Researcher: The site on this flavin-nucleotide-binding protein, from unclassified Candidatus Bathyarchaeota, mixes oily side chains with charged ones, so a binder has to cover the former while accommodating the latter. The binder is a 78-residue minibinder.

Target sequence: MKYHVRRMDREIKDPAKLEKVLRETQYITIALCRGNEPYLVSLSHSYDEDVKCLYFHCASTGKKLDYMKTNPRVWGQAIIDRGYVEGECNHLYVTTMFEGRVELIEDIPEKRRILSHMFTRQERRPTTSGKTEVDPHVARIGKDAELKGMTVGRIIIEELTGKHSKDIEY

Starting binder: SEVEDSLPPEEKKIWQEMKKDMQELLKEVQAFEAAGKADSPEGKRTRQMLNFMIFLFQVHFLGDQNAEPYVLNMLEND

Predicted structure:
Amino acid sequence: MKYHVRRMDREIKDPAKLEKVLRETQYITIALCRGNEPYLVSLSHSYDEDVKCLYFHCASTGKKLDYMKTNPRVWGQAIIDRGYVEGECNHLYVTTMFEGRVELIEDIPEKRRILSHMFTRQERRPTTSGKTEVDPHVARIGKDAELKGMTVGRIIIEELTGKHSKDIEY
Amino acid sequence: SEVEDSLPPEEKKIWQEMKKDMQELLKEVQAFEAAGKADSPEGKRTRQMLNFMIFLFQVHFLGDQNAEPYVLNMLEND
């Protein structure tokens, strides 16, 4: 049984709005698990709507990699935070929550493609829904030797849900 | 630096190569600023690539997405 937003008036029902949160945010927080041991990390990301993946780069060693390699299942969220309304006990937010599987990328051409996507979306916010043009500056991302040592990955999204605070526009 | 000195030889080489690339980008950014062209399309694009290279460097070597001041200081003084 899939779990759903409990407060239906706060549920984001429009798939395009769910994806907009992933597209417009700069980082996600994900939950990793090894057995019953949870672990939280924040990752800078970009969202590829064509293939429904979140791309990321992270340090090449550490606990998050051990968890990802042991159990690729992840949960996470992205949040647009508009702050707290003092005196009303109200937070203005939009969140998209996701479930998926992580893949760590070994293929250097694919690492380069993913890092190029992250550069384009993080630094050069695309506005078109059509063809994606390669920015000539992406050739400066790095040499193959540098990329071989970098940890690049994607999260293949399997489920999206979301919710928003009252009276927020996004 | 202490972080660079602690790296295996191959990682030290990558550190130095990325530092050199970022230093070159920084010089280009500074040239656009001195020419009053920081807001030109090419000036903005060059700054954007420098920012992204700093992001890759700090995450890979420092494990920290908030180390930009450290990286910038290294680029300007080394």

Modeller: All structures and binding effects here are computed, and experiments would have to confirm them. The binder's third helix lies across target M118, F119, I141 and M150, while its second passes target R140 and E146.

Researcher: How would you rate the binder changes I14H, M53L and L56S together for affinity?

Modeller: Negative, by prediction. Binder H14 gains a hydrogen bond to target E146, and L53 trades target I141 for R140 as the pose shifts. L56 rested against target H57 and M150, whereas serine only grazes E146 and M150. Losing that nonpolar cover may outweigh the new bond.

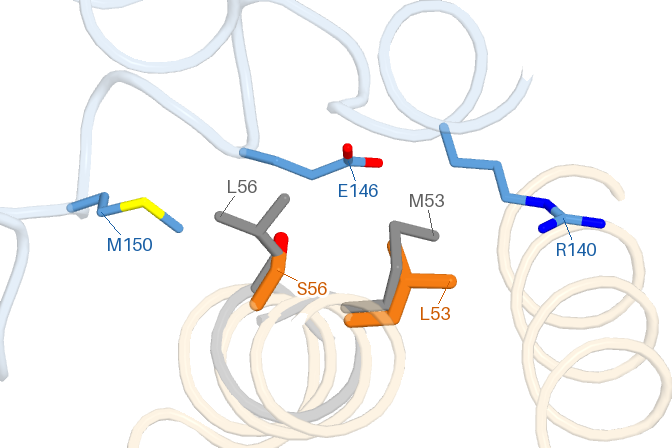
L56S and M53L near target R140, E146 and M150, with the old binder overlaid on the new pose; old side chains are gray, new ones orange and target residues blue. Here and below, any dashes link polar atoms that lie close in one sampled model; the description keeps to bonds found in a majority of the models.

Researcher: Do E24A, L56A and H60E strengthen binding?

Modeller: No, predicted binding gets much weaker, and no reliable pose emerges. Binder E24 and H60 had only glancing contacts. Shortening L56 plausibly removes packing against target H57 and M150, but the changes cannot be separated.

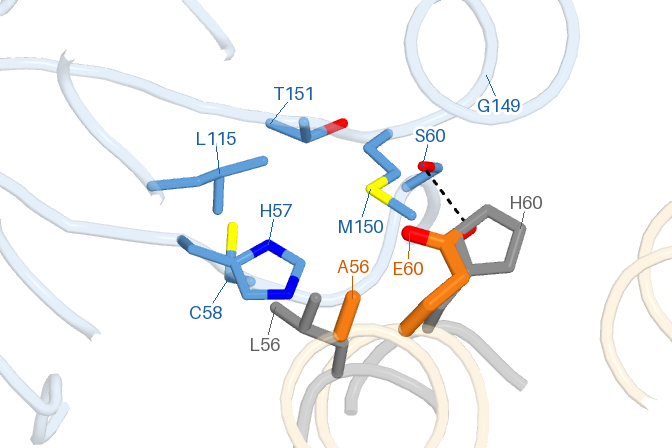
H60E and L56A near target H57, L115 and M150.

Researcher: Is the E17H variant likely to gain or lose affinity?

Modeller: It is predicted to lose a great deal, with no dependable placement on the target. Binder E17 sat near the like-charged target E146, so replacing it might seem helpful. The contacts do not explain this result.

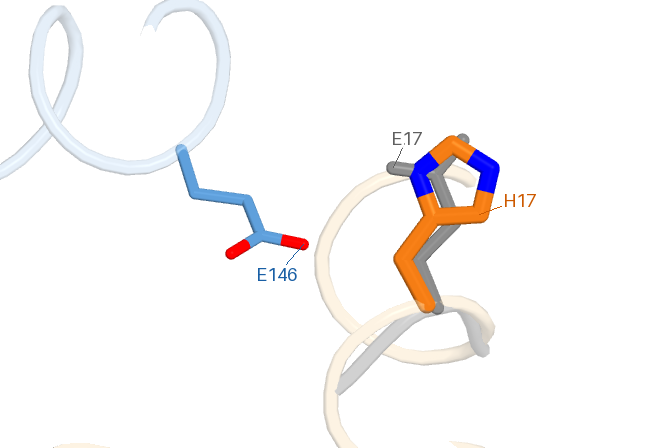
E17H near target E146, with the variant overlaid on the earlier pose.

Researcher: Are E28A, L56Q and V59N likely to make the binder stickier?

Modeller: No, it is expected to be far less sticky, and its position becomes uncertain. Alanine cannot keep binder E28's salt bridge to target R140, and polar amides replace nonpolar groups that met target H57, C58 and M150. Either loss could contribute.

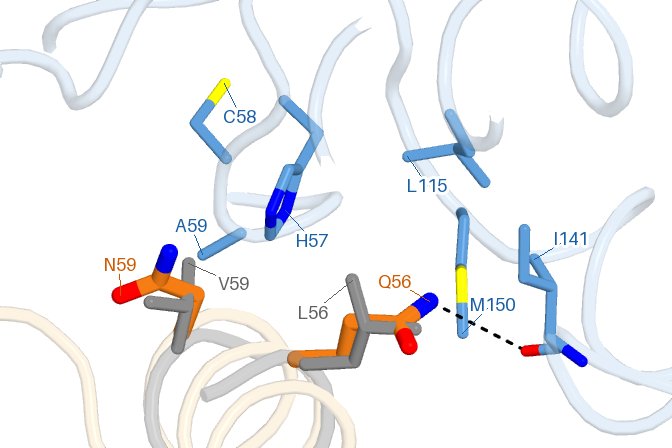
L56Q and V59N near target H57, C58 and M150.

Researcher: Does the variant with E24D, E42A and N51T retain less affinity than the best design so far?

Modeller: Yes, much less in the prediction, which finds no convincing pose. Binder E24 only brushed target R140, and N51 had no steady partner. Removing E42's hydrogen bond to target H137 is the most visible cost, though it is not isolated.

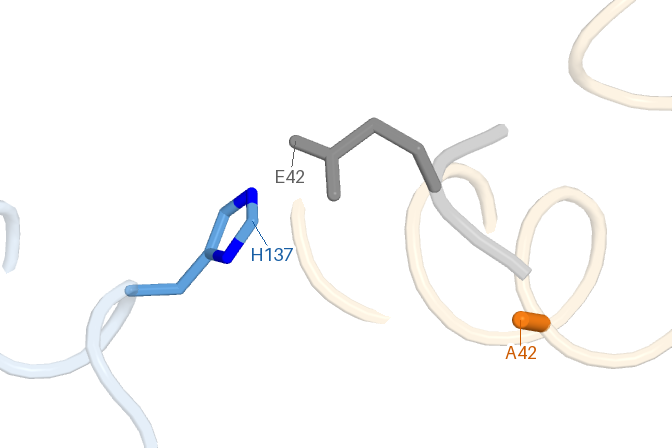
E42A near target H137, with the variant overlaid on the earlier pose.

Researcher: My colleague thinks the variant with D21H, N51S and H60W binds more poorly. Is that true?

Modeller: The predictions agree, by a wide margin, and leave the pose unresolved. Binder D21 lay near the like charge of target E146, and H60 skimmed target H57 and M150. Tryptophan may be too bulky there, but that is conjecture.

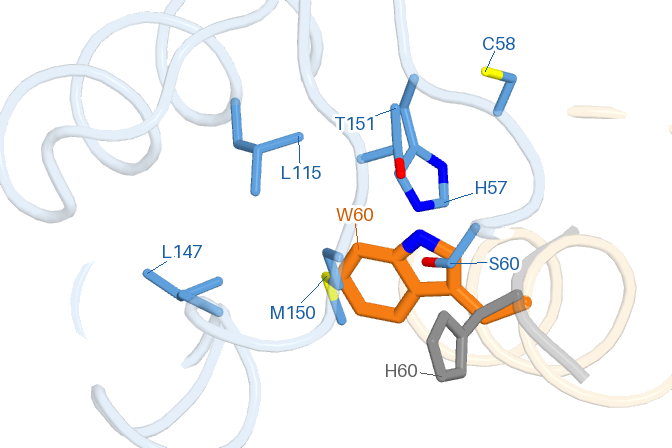
H60W near target H57, L115 and M150, with the variant overlaid on the earlier pose.

Researcher: Would you rate I14V positive, negative or null?

Modeller: Null, most likely, with predicted affinity about the same. Valine touches target E146 as isoleucine did, so the extra carbon seems unimportant. The starting binder remains the best design so far.

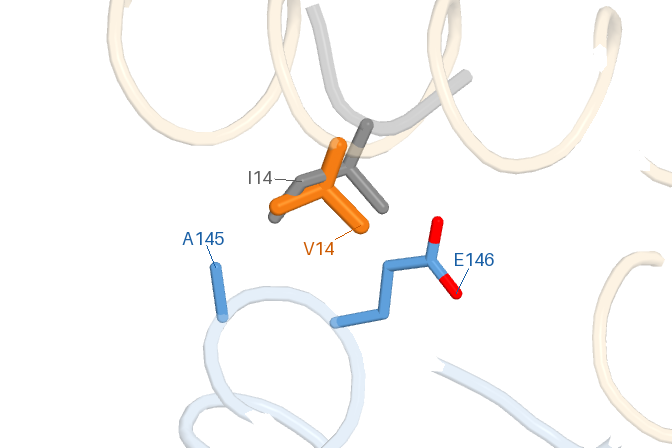
I14V beside target A145 and E146.

Researcher: Does H60R strengthen binding?

Modeller: Yes, it strengthens predicted binding, and it is carried forward. Where histidine made only light contact, arginine lies along target G149 and M150 and hydrogen-bonds to the backbone of E146. Its long chain and donor-rich tip appear to suit that spot. The pose shifts too: binder Q48 bonds to the backbone of target E133 and D135, while binder I14 and L25 lose their contacts with target E146 and R140, respectively.

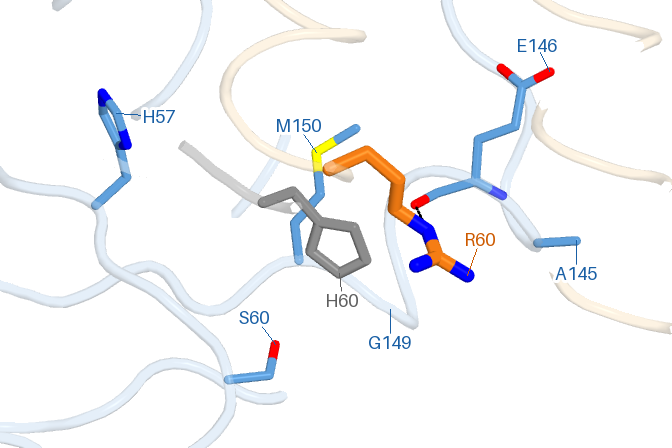
H60R near target E146, G149 and M150.

Researcher: Would adding Q48R, M53Y and V59A gain or lose affinity?

Modeller: The modelled variant loses affinity. Binder R48 swaps glutamine's backbone bonds for salt bridges to target E123 and D135, Y53 leaves target I141 and bonds to E146, and A59 makes only faint contacts where valine met target H57, L115 and M150. In the shifted pose, binder F52 loses target V138 and A139, which the new polar links may not repay.

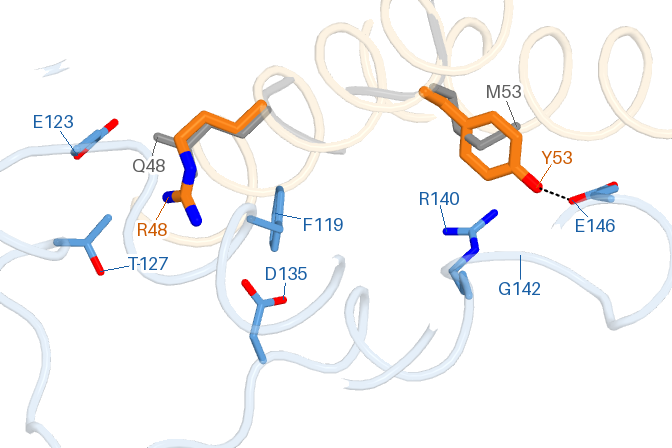
Q48R and M53Y near target E123, D135 and E146, with the old binder overlaid on the new pose.

Researcher: Are M18I, Q48M and F52D likely to make it stickier?

Modeller: No, far less sticky by prediction, with no trustworthy pose. Binder M18 touched target E146, and methionine at 48 cannot reproduce glutamine's hydrogen bonds. My main suspect is F52D, which puts a charge where a ring nestled among target F119, V138 and I141.

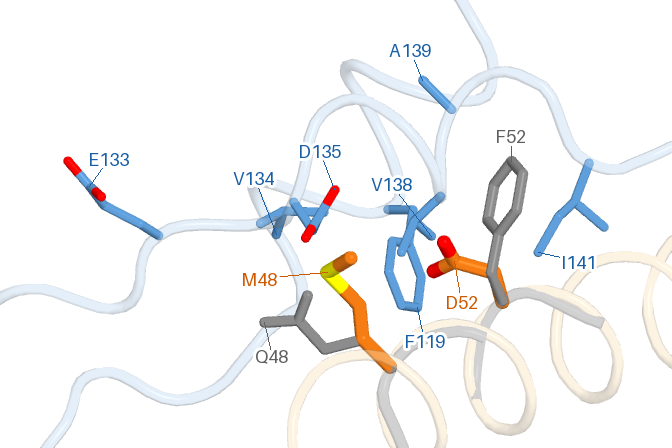
F52D and Q48M near target F119, D135, V138 and I141, with the variant overlaid on the earlier pose.

Researcher: Does the variant with M18Y, Q48E and L56F retain less affinity than the best design so far?

Modeller: Yes, it is computed to retain much less. Binder Y18 gains a hydrogen bond to target E146, and F56 adds target I141 and L147 to leucine's contacts. But E48 loses glutamine's backbone bonds, perhaps repelled by target D135, and binder R60 loses its bond to target E146. Those losses may dominate.

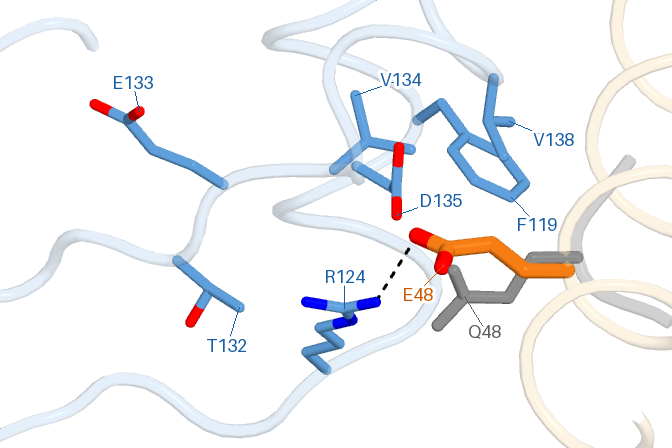
Q48E near target F119, R124 and D135.

Researcher: My colleague expects N51M, F52Y and V59A to bind more poorly than the best design so far. What is your opinion?

Modeller: No, this variant is predicted to bind more strongly, and all three changes are kept. Binder Y52 stays among target F119, V138 and I141, adds L115, and hydrogen-bonds to the backbone of S116. M51 meets target F119 as asparagine did, with a more nonpolar chain, while A59 retains only target H57. Binder F55 also gains target M118. Tyrosine's bond is an appealing explanation, but no change can take sole credit.

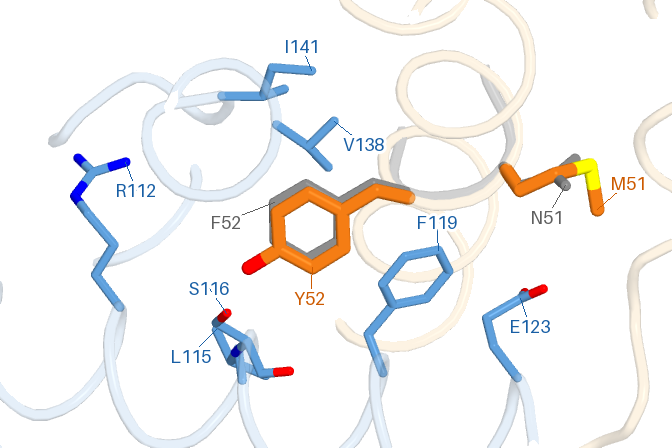
F52Y and N51M near target L115, S116, F119 and V138.

Researcher: How do you rate M18P, M53D and F55W?

Modeller: Strongly negative for predicted affinity, with no settled pose. Proline at 18, where methionine met target E146, could disrupt the binder's helix. Aspartate at 53 brings a like charge near that same glutamate. Tryptophan may overfill the space binder F55 occupied among target H57, L115, M118, F119 and Q122.

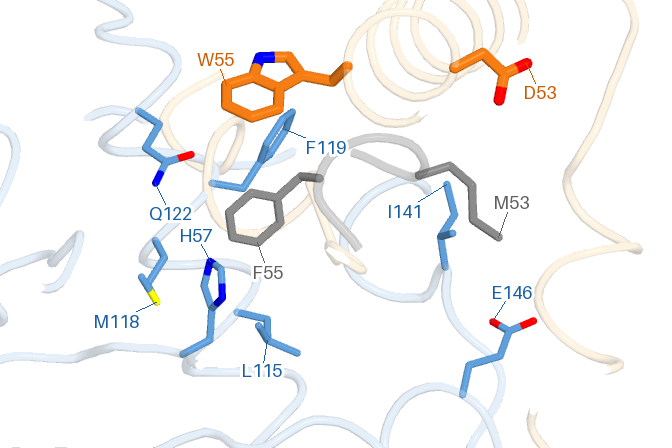
F55W and M53D near target M118, F119 and E146, with the variant overlaid on the earlier pose.

Researcher: Does Q48R alone strengthen binding?

Modeller: No, modelled binding gets much weaker. Arginine gives up glutamine's bond to the backbone of target D135, forming salt bridges with E123 and D135 and a bond to the backbone of F119. The pose shifts, separating binder M51 from target F119 and binder Y52 from target L115. As in the earlier variant with Q48R, the salt bridges seem to come at the expense of central packing.

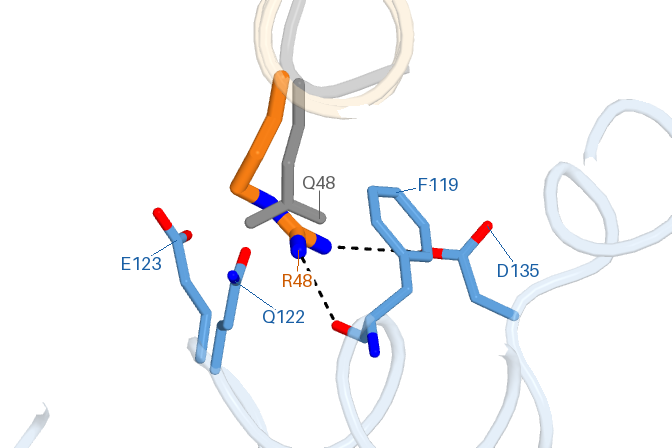
Q48R near target F119, E123 and D135, with the old binder overlaid on the new pose.

Researcher: Is R60Q likely to gain or lose affinity?

Modeller: It is expected to lose affinity. Glutamine still lies against target G149 and M150, but bonds to the backbone of M150 instead of E146. Arginine's reach or positive charge therefore seems to matter.

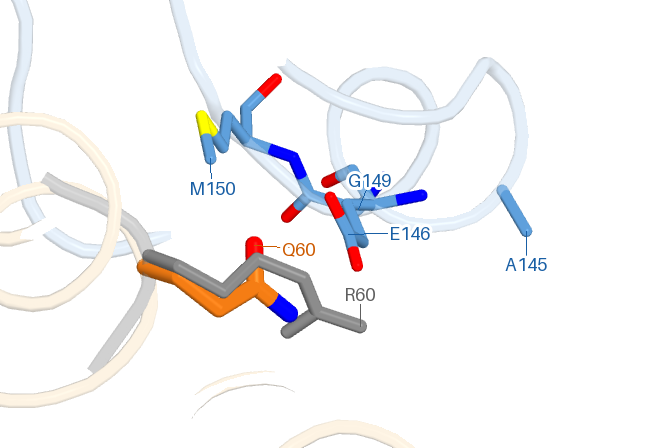
R60Q near target E146, G149 and M150.

Researcher: Which design is best overall?

Modeller: The one carrying N51M, F52Y, V59A and H60R. It is predicted to bind far better than the start, with a confidently modelled interface.

Final binder: SEVEDSLPPEEKKIWQEMKKDMQELLKEVQAFEAAGKADSPEGKRTRQMLMYMIFLFQARFLGDQNAEPYVLNMLEND

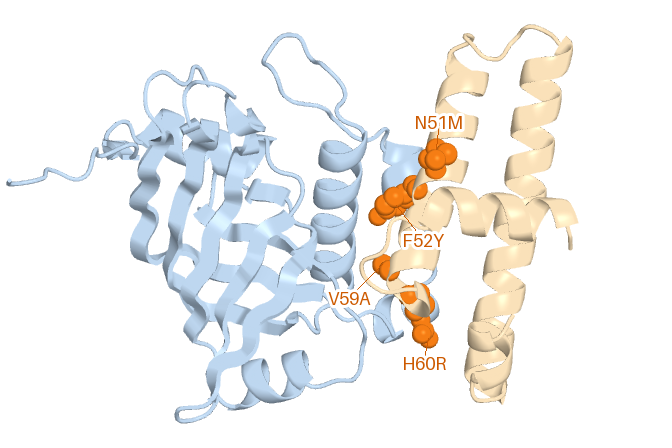
The final complex, with the target pale blue, the binder pale orange and the changed side chains as orange spheres.

Researcher: What does this target want from a binder?

Modeller: The predictions favor a largely nonpolar helix face anchored by hydrogen bonds to the target's backbone. Binder Y52 supplies a ring among target L115, F119, V138 and I141, plus a bond to S116. Binder F55 and L56 cover the patch around target L115, M118 and M150, flanked by M49, M51 and a small A59. The clearest single-change evidence supports arginine at 60, reaching target E146, and glutamine over arginine at 48, holding target D135.

The predictions disfavor salt bridges that displace this packing, and histidine at binder 17, for unclear reasons. They also argue against small or polar residues at 56, aspartate at 52 and tryptophan at 55, though those appear only in combination with other changes.